# Editing a nanobody against a bacterial HicB family protein

Target, a HicB family protein: MKFTALIRQEGKLFSSLCLELDVASTGATAEEAKSNLIEAIELYLEEATEEEVTTRYQPYSLVAPLEVKVG

Starting nanobody (both chains are numbered sequentially): QVQLVESGGGLVQAGGSLRLSCAASGFSIRFRELYWYRQAPGKEREWVAAIDMGGTRTEYADSVKGRFTISRDNAKNTVYLQMNSLKPEDTAVYYCYVFTIDGYWGQGTQVTVSA

Predicted starting complex, target first:
Amino acid sequence: MKFTALIRQEGKLFSSLCLELDVASTGATAEEAKSNLIEAIELYLEEATEEEVTTRYQPYSLVAPLEVKVG
Amino acid sequence: QVQLVESGGGLVQAGGSLRLSCAASGFSIRFRELYWYRQAPGKEREWVAAIDMGGTRTEYADSVKGRFTISRDNAKNTVYLQMNSLKPEDTAVYYCYVFTIDGYWGQGTQVTVSA
Repeated sequence: MKFTALIRQEGKLFSSLCLELDVASTGATAEEAKSNLIEAIELYLEEATEEEVTTRYQPYSLVAPLEVKVG
Repeated sequence: QVQLVESGGGLVQAGGSLRLSCAASGFSIRFRELYWYRQAPGKEREWVAAIDMGGTRTEYADSVKGRFTISRDNAKNTVYLQMNSLKPEDTAVYYCYVFTIDGYWGQGTQVTVSA
């Protein structure tokens, strides 16, 4: 299955968020934050009920680049 | 409807210990990573500790590593911060945070460490 991760540097810590499932993790590097998020998603899908997943799932989550004019 | 309520703060002498609690209501912490942050007067809010949803991976800021321990009790819907060997520099309002797309902060509990 494929999901979308939003990764941000927050000081010395990187955060990662699965936009479709609202599952989140962190890591010391962007790669670690991504790997920890994959583990968190797998645990969530393995242990959560179908009802929990259906309630939490957001099918239209998008990340898009924007170009804007400043000034 | 979603609330995080911290407790356990207070005044303590340097070298002492406190245990903070953060009780969640309106949602379950079971599938959430949980965090403690703190904010000293005149400073930016800073991250202190994190615990993953399984409770096996914990992370700490360098300034508290070895002195503070984050833990969770999913049955009580509560996250904890055990603070040992407290220093005056630990004086701050401590907040719990739940990392979600909306993000939830507690109202904070004051910790004051006197010399």

All structures and binding effects here are computed, and none has been tested experimentally.

## The CDR1 and CDR2 contacts

What does E33Y do to the starting nanobody, our first baseline? Its Glu33 lies against the target's Ala24 and Ser25, hydrogen-bonding to the serine. The edit ranks worse. The complex cannot be modeled reliably, perhaps because a ring is too bulky against this strand.

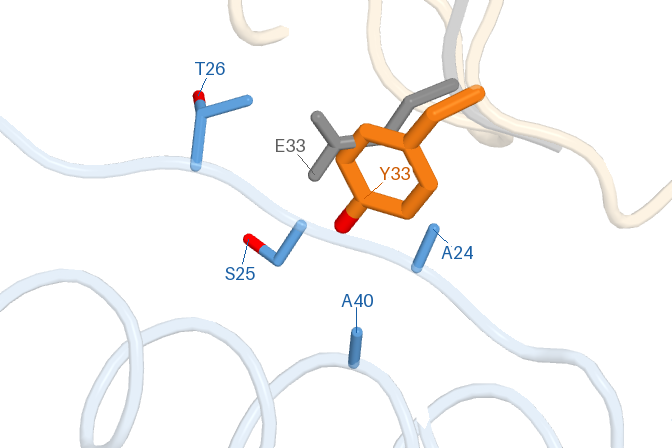
E33Y near target Ala24, Ser25 and Thr26, with the old side chain gray, the new one orange and the target's residues blue. These views use one predicted model apiece and draw its polar contacts as dashes; only those that persist from model to model count as bonds in the text.

How does R57T fare? In CDR2, Arg57 hydrogen-bonds to the target's Ser25 and rests against Asn36. The predicted loss is large, and the binder's placement becomes uncertain. Threonine probably lacks the reach to link the strand and helix carrying those residues.

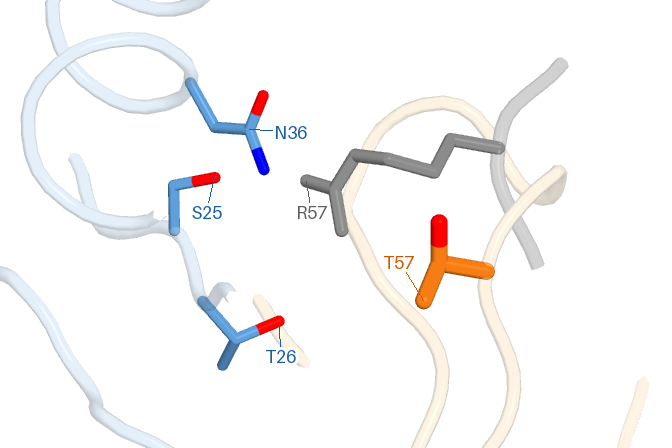
R57T with target Ser25, Thr26 and Asn36.

What follows from F31M/R32Y/M53F/G54A? The binder's Phe31 contacts target Tyr44, Glu47 and Ala48, and its backbone hydrogen-bonds to Arg56. Arg32 forms a salt bridge and a hydrogen bond with target Asp22 but sits near the like-charged Arg56. Met53 meets target Ala40 and Leu43, and Gly54 grazes Leu43. The set ranks worse and yields no dependable complex, so no single edit can be blamed.

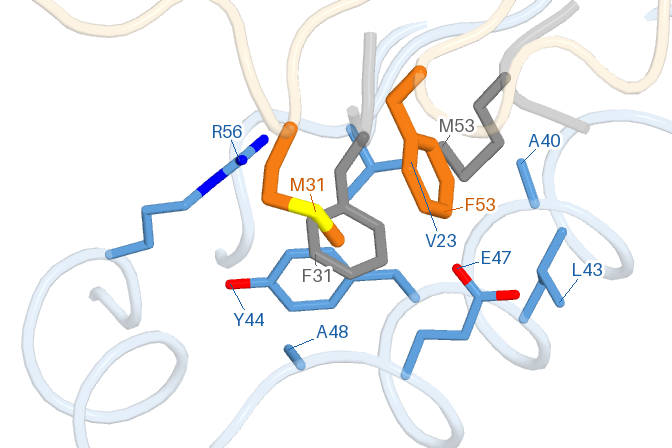
F31M/M53F with target Ala40, Leu43, Tyr44, Glu47 and Ala48.

## CDR3 and the target's strands

Does a hydroxyl matter in F99Y? The binder's Phe99 covers target Ser15, Ser16 and Ala24. The ranking is essentially unchanged, and the baseline stays. Tyrosine keeps Ser15 and Ala24, suggesting that the hydroxyl is accommodated but adds little.

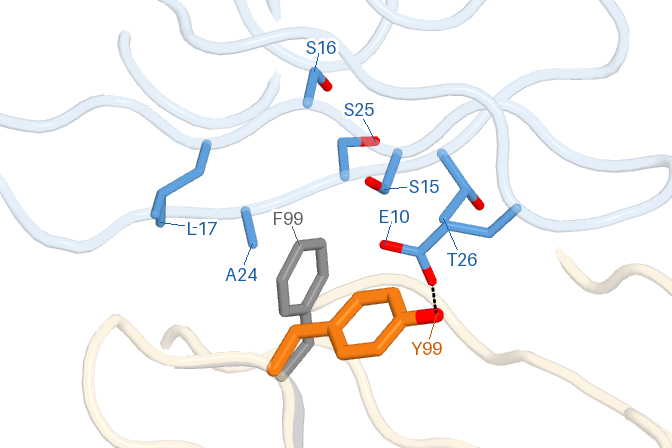
F99Y with target Ser15, Ser16, Leu17 and Ala24.

And F99P, replacing the same ring over target Ser15, Ser16 and Ala24? This edit is expected to reduce affinity. No clear binding arrangement emerges. Proline restricts the backbone and removes its amide hydrogen, which may distort CDR3.

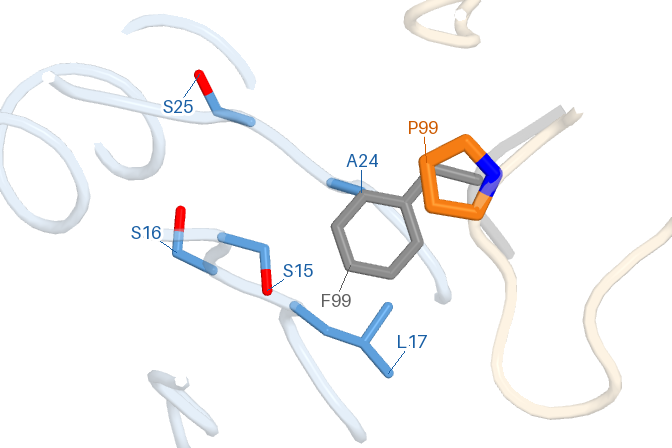
F99P with target Ser15, Ser16 and Ala24.

## Around target Ser25 and Asn36

What about R57K, which keeps the charge of the arginine touching target Ser25 and Asn36? It ranks worse, with an uncertain interface. Charge alone seems insufficient, as lysine lacks arginine's flat guanidinium group and its spread of hydrogen-bond donors.

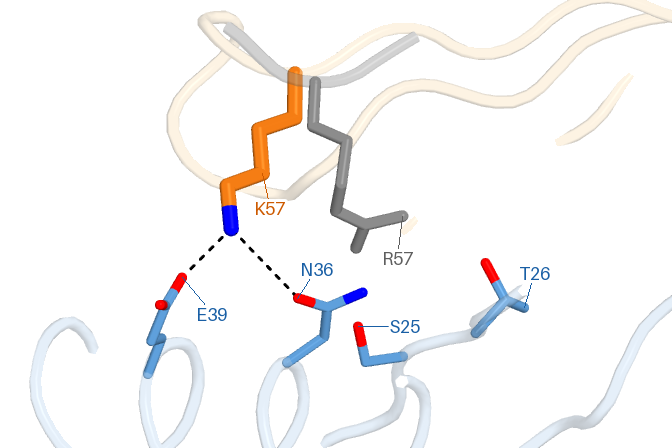
R57K with target Ser25, Asn36 and Glu39.

How does R57L compare, with a hydrocarbon replacing the arginine at target Ser25 and Asn36? A large loss is predicted. The binder finds no settled position, plausibly because leucine is short and cannot hydrogen-bond to these polar partners.

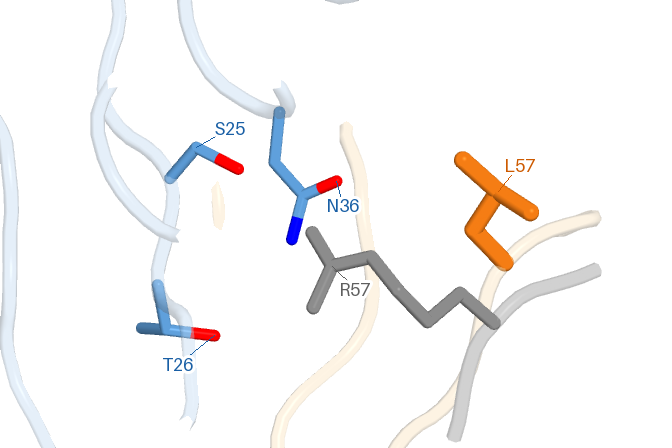
R57L with target Ser25, Thr26 and Asn36.

## Across the binding face

What comes of F31W/R32W/Y35A/F99S? In the baseline, Phe31 lies on the target's Tyr44 helix, Arg32 pairs with target Asp22, Tyr35 touches target Thr26, and Phe99 covers target Ser15, Ser16 and Ala24. The combination ranks far worse and gives no trustworthy complex. Adding two bulky rings while removing two others may spoil the fit, but the effects cannot be separated.

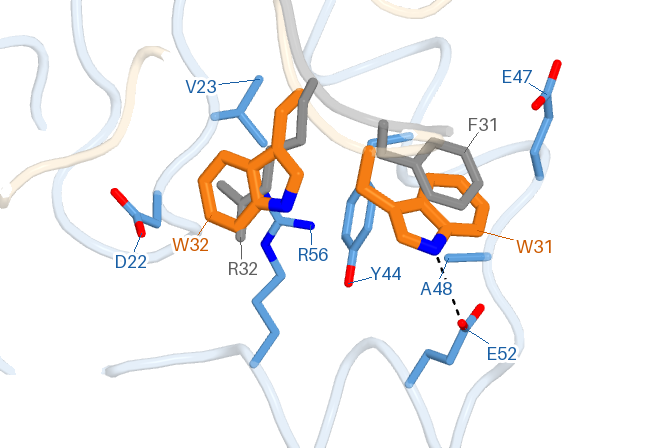
F31W/R32W with target Asp22, Tyr44, Glu47 and Arg56.

## Along the strand from Ala24 to Thr26

What does a small polar residue do in R57S, where arginine reaches target Ser25 and Asn36? Affinity is expected to fall sharply. The placement is again unreliable. Serine can hydrogen-bond, but probably not across this distance.

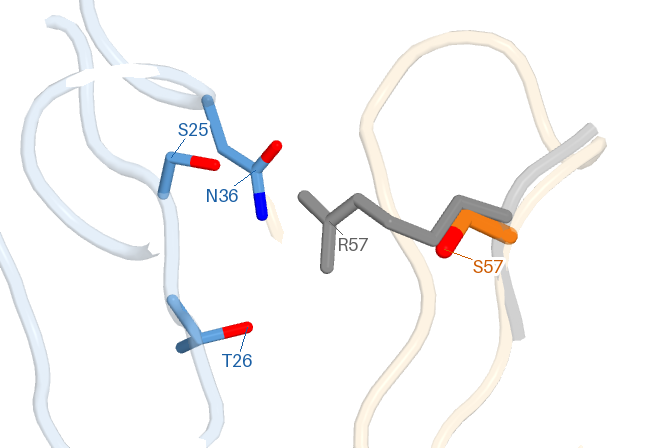
R57S with target Ser25, Thr26 and Asn36.

What happens with Y35L, which removes the ring touching target Thr26? The design ranks better and becomes the baseline. Leu35 only brushes target Leu13, while the binder's Glu33 and Phe99 gain contact with Thr26, and Glu33 leaves Ala24. The smaller residue may let its neighbors settle against the strand.

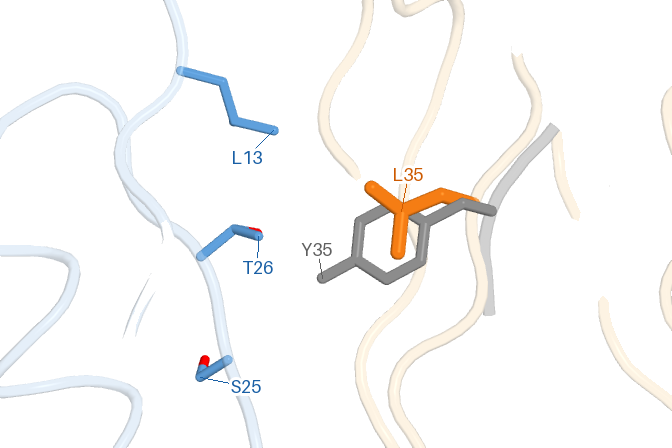
Y35L with target Leu13, Ser25 and Thr26.

How does R57Y affect this baseline, where Arg57 hydrogen-bonds to target Ser25 and Thr26 and touches Asn36? The result is a predicted loss. Tyrosine rests against target Glu32 instead, which apparently does not repay the missing hydrogen bonds.

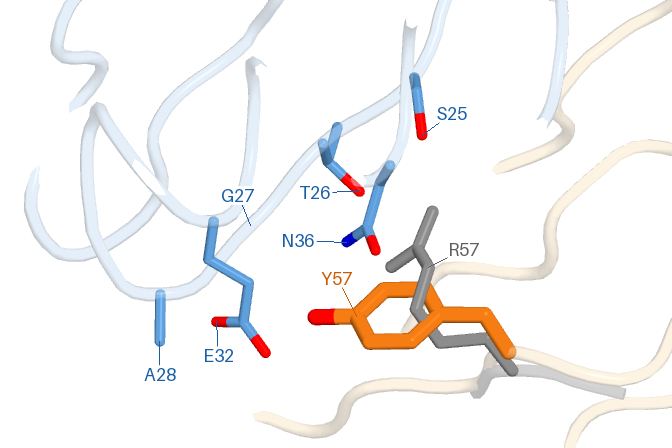
R57Y with target Ser25, Thr26, Glu32 and Asn36.

Does one methylene matter in E33D? Glu33 now contacts and hydrogen-bonds to target Ser25 and Thr26, including the Thr26 backbone. The edit ranks far worse, leaving the interface unresolved. Aspartate may bury a charge against the strand without reaching the partners that offset its cost.

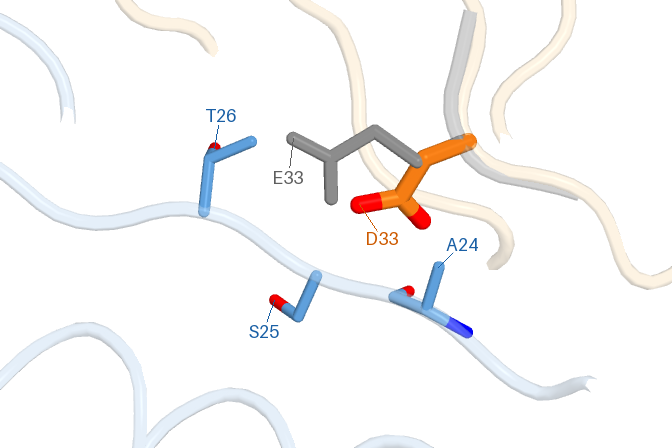
E33D with target Ala24, Ser25 and Thr26.

## The helix edge at Glu47

What changes with R30K, given the salt bridge from the binder's Arg30 to target Glu47? The ranking hardly moves, and the baseline is retained. Lysine makes no lasting target contact, so this bridge probably contributes little.

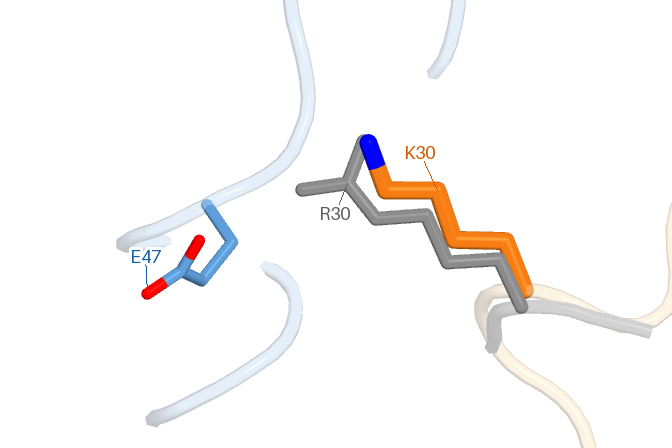
R30K with target Glu47.

## The strand face around Leu13 and Ser15

What does A50P do in CDR2, where alanine only skims target Thr26? It brings a predicted gain and is carried forward. Pro50 nestles against target Leu13 and Thr26, and the framework's Tyr37 and Trp47 gain contacts with target Glu10, including a hydrogen bond from Trp47 to its backbone. Glu33 loses its bond to target Ser25, and Phe99 leaves Thr26. The compact ring likely fills a gap and shifts how the binder sits.

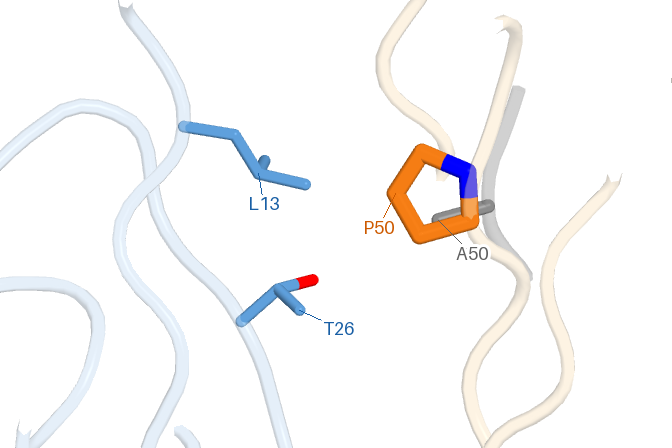
A50P with target Leu13 and Thr26.

How is F99D received, with Phe99 now spanning target Ser15, Ser16, Leu17 and Ala24? It ranks about level and is not adopted. Aspartate keeps only Ala24, while the binder's Phe31 picks up target Glu52. The ring's broad contact appears dispensable.

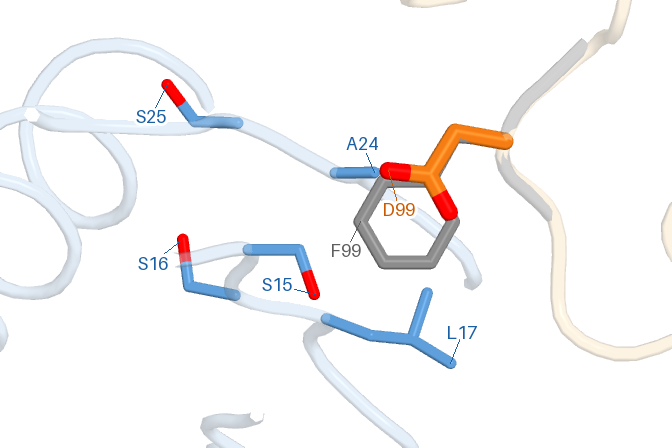
F99D with target Ser15, Ser16, Leu17 and Ala24.

## CDR1 between helix and strand

What is the effect of F31I, where phenylalanine lies on target Tyr44, Glu47 and Ala48? It is expected to reduce affinity greatly. The complex cannot be placed with confidence. Isoleucine branches right beside the backbone, which may suit this loop or the helix surface poorly.

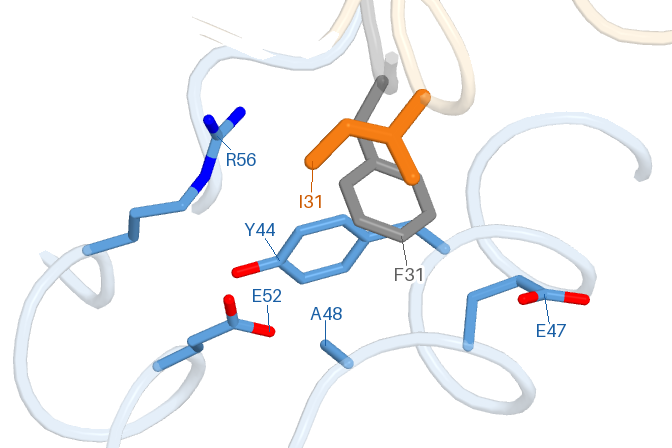
F31I with target Tyr44, Glu47 and Ala48.

What about E33L? Glu33 currently touches target Ala24, Ser25 and Thr26 and hydrogen-bonds to Thr26. The edit is expected to enhance affinity and joins the baseline. Leucine keeps all three contacts without the hydrogen bonds. The binder's Phe31 gains target Glu52 and Met53 gains Tyr44, while Phe99 loses Ser16. A medium-sized nonpolar residue probably fills this space without the cost of stripping water from a charge.

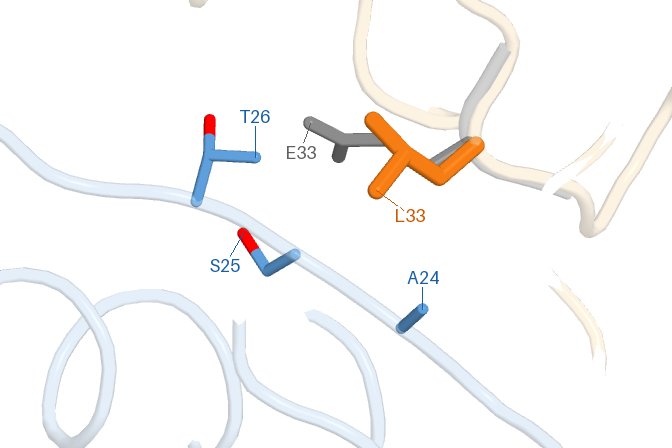
E33L with target Ala24, Ser25 and Thr26.

How does F31L/R32N/F99L/T100S fare? Phe31 touches target Tyr44, Glu47, Ala48 and Glu52, and Arg32 still pairs with target Asp22 near Arg56. Phe99 meets target Ser15, Leu17 and Ala24, while Thr100 grazes Asp22. The set ranks better and is kept.

Leu31 retains target Tyr44, Ala48 and Glu52, and its backbone hydrogen-bonds to Arg56. Asn32 gives up Asp22 and only brushes Arg56, Leu99 keeps Ala24, and Ser100 lightly touches Leu17 and Asp22. The binder's Arg30 moves its salt bridge from target Glu47 to Glu52, Leu33 loses Thr26, and Met53 loses Ala40. Relief of repulsion near Arg56 may help, but no edit can be credited alone.

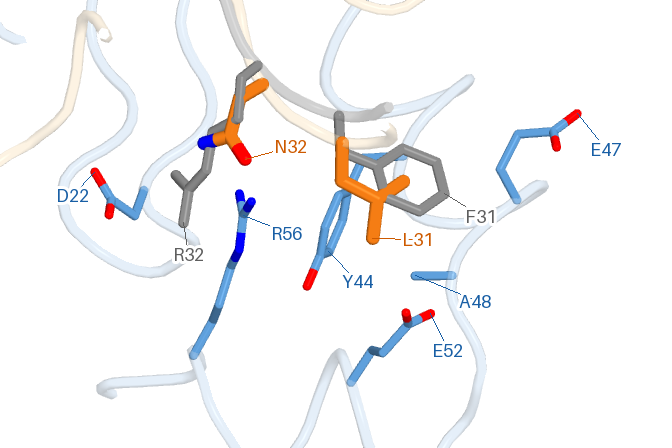
F31L/R32N with target Asp22, Tyr44, Ala48, Glu52 and Arg56.

## The whole interface

The best design carries F31L/R32N/E33L/Y35L/A50P/F99L/T100S. It ranks far better than the start, and its interface is predicted with confidence.

Its sequence: QVQLVESGGGLVQAGGSLRLSCAASGFSIRLNLLLWYRQAPGKEREWVAPIDMGGTRTEYADSVKGRFTISRDNAKNTVYLQMNSLKPEDTAVYYCYVLSIDGYWGQGTQVTVSA

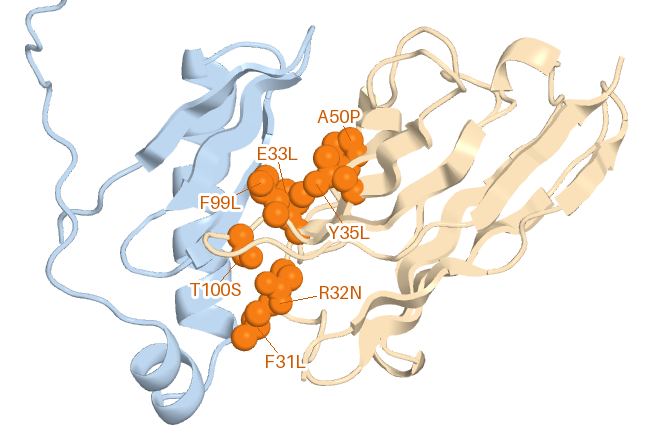
The final complex, with the target pale blue, the binder pale orange and the side chains that differ from the start as orange spheres.

The predictions favor modest nonpolar side chains against the target's strands: Leu33 on Ala24 and Ser25, Pro50 on Leu13 and Thr26, and leucine rather than tyrosine at binder position 35. Against the helix, the binder's Leu31 and Met53 cover target Tyr44 and its neighbors.

They also favor keeping the binder's Arg57, which outranks every replacement tried and ends up hydrogen-bonded to target Asn36 and paired with Glu39. Other modeled contacts were never tested by an edit: the binder's Ile101 meets target Leu17, Leu19 and Asp22, Tyr37 and Trp47 hold target Glu10, and Asp62 pairs with target Lys12.

Binder position 99 accepts varied side chains, position 30 tolerates lysine, and the salt bridge from position 32 appears expendable in the final combination. The predictions argue against proline at 99, isoleucine at 31, tyrosine or aspartate at 33, and especially a short side chain at 57.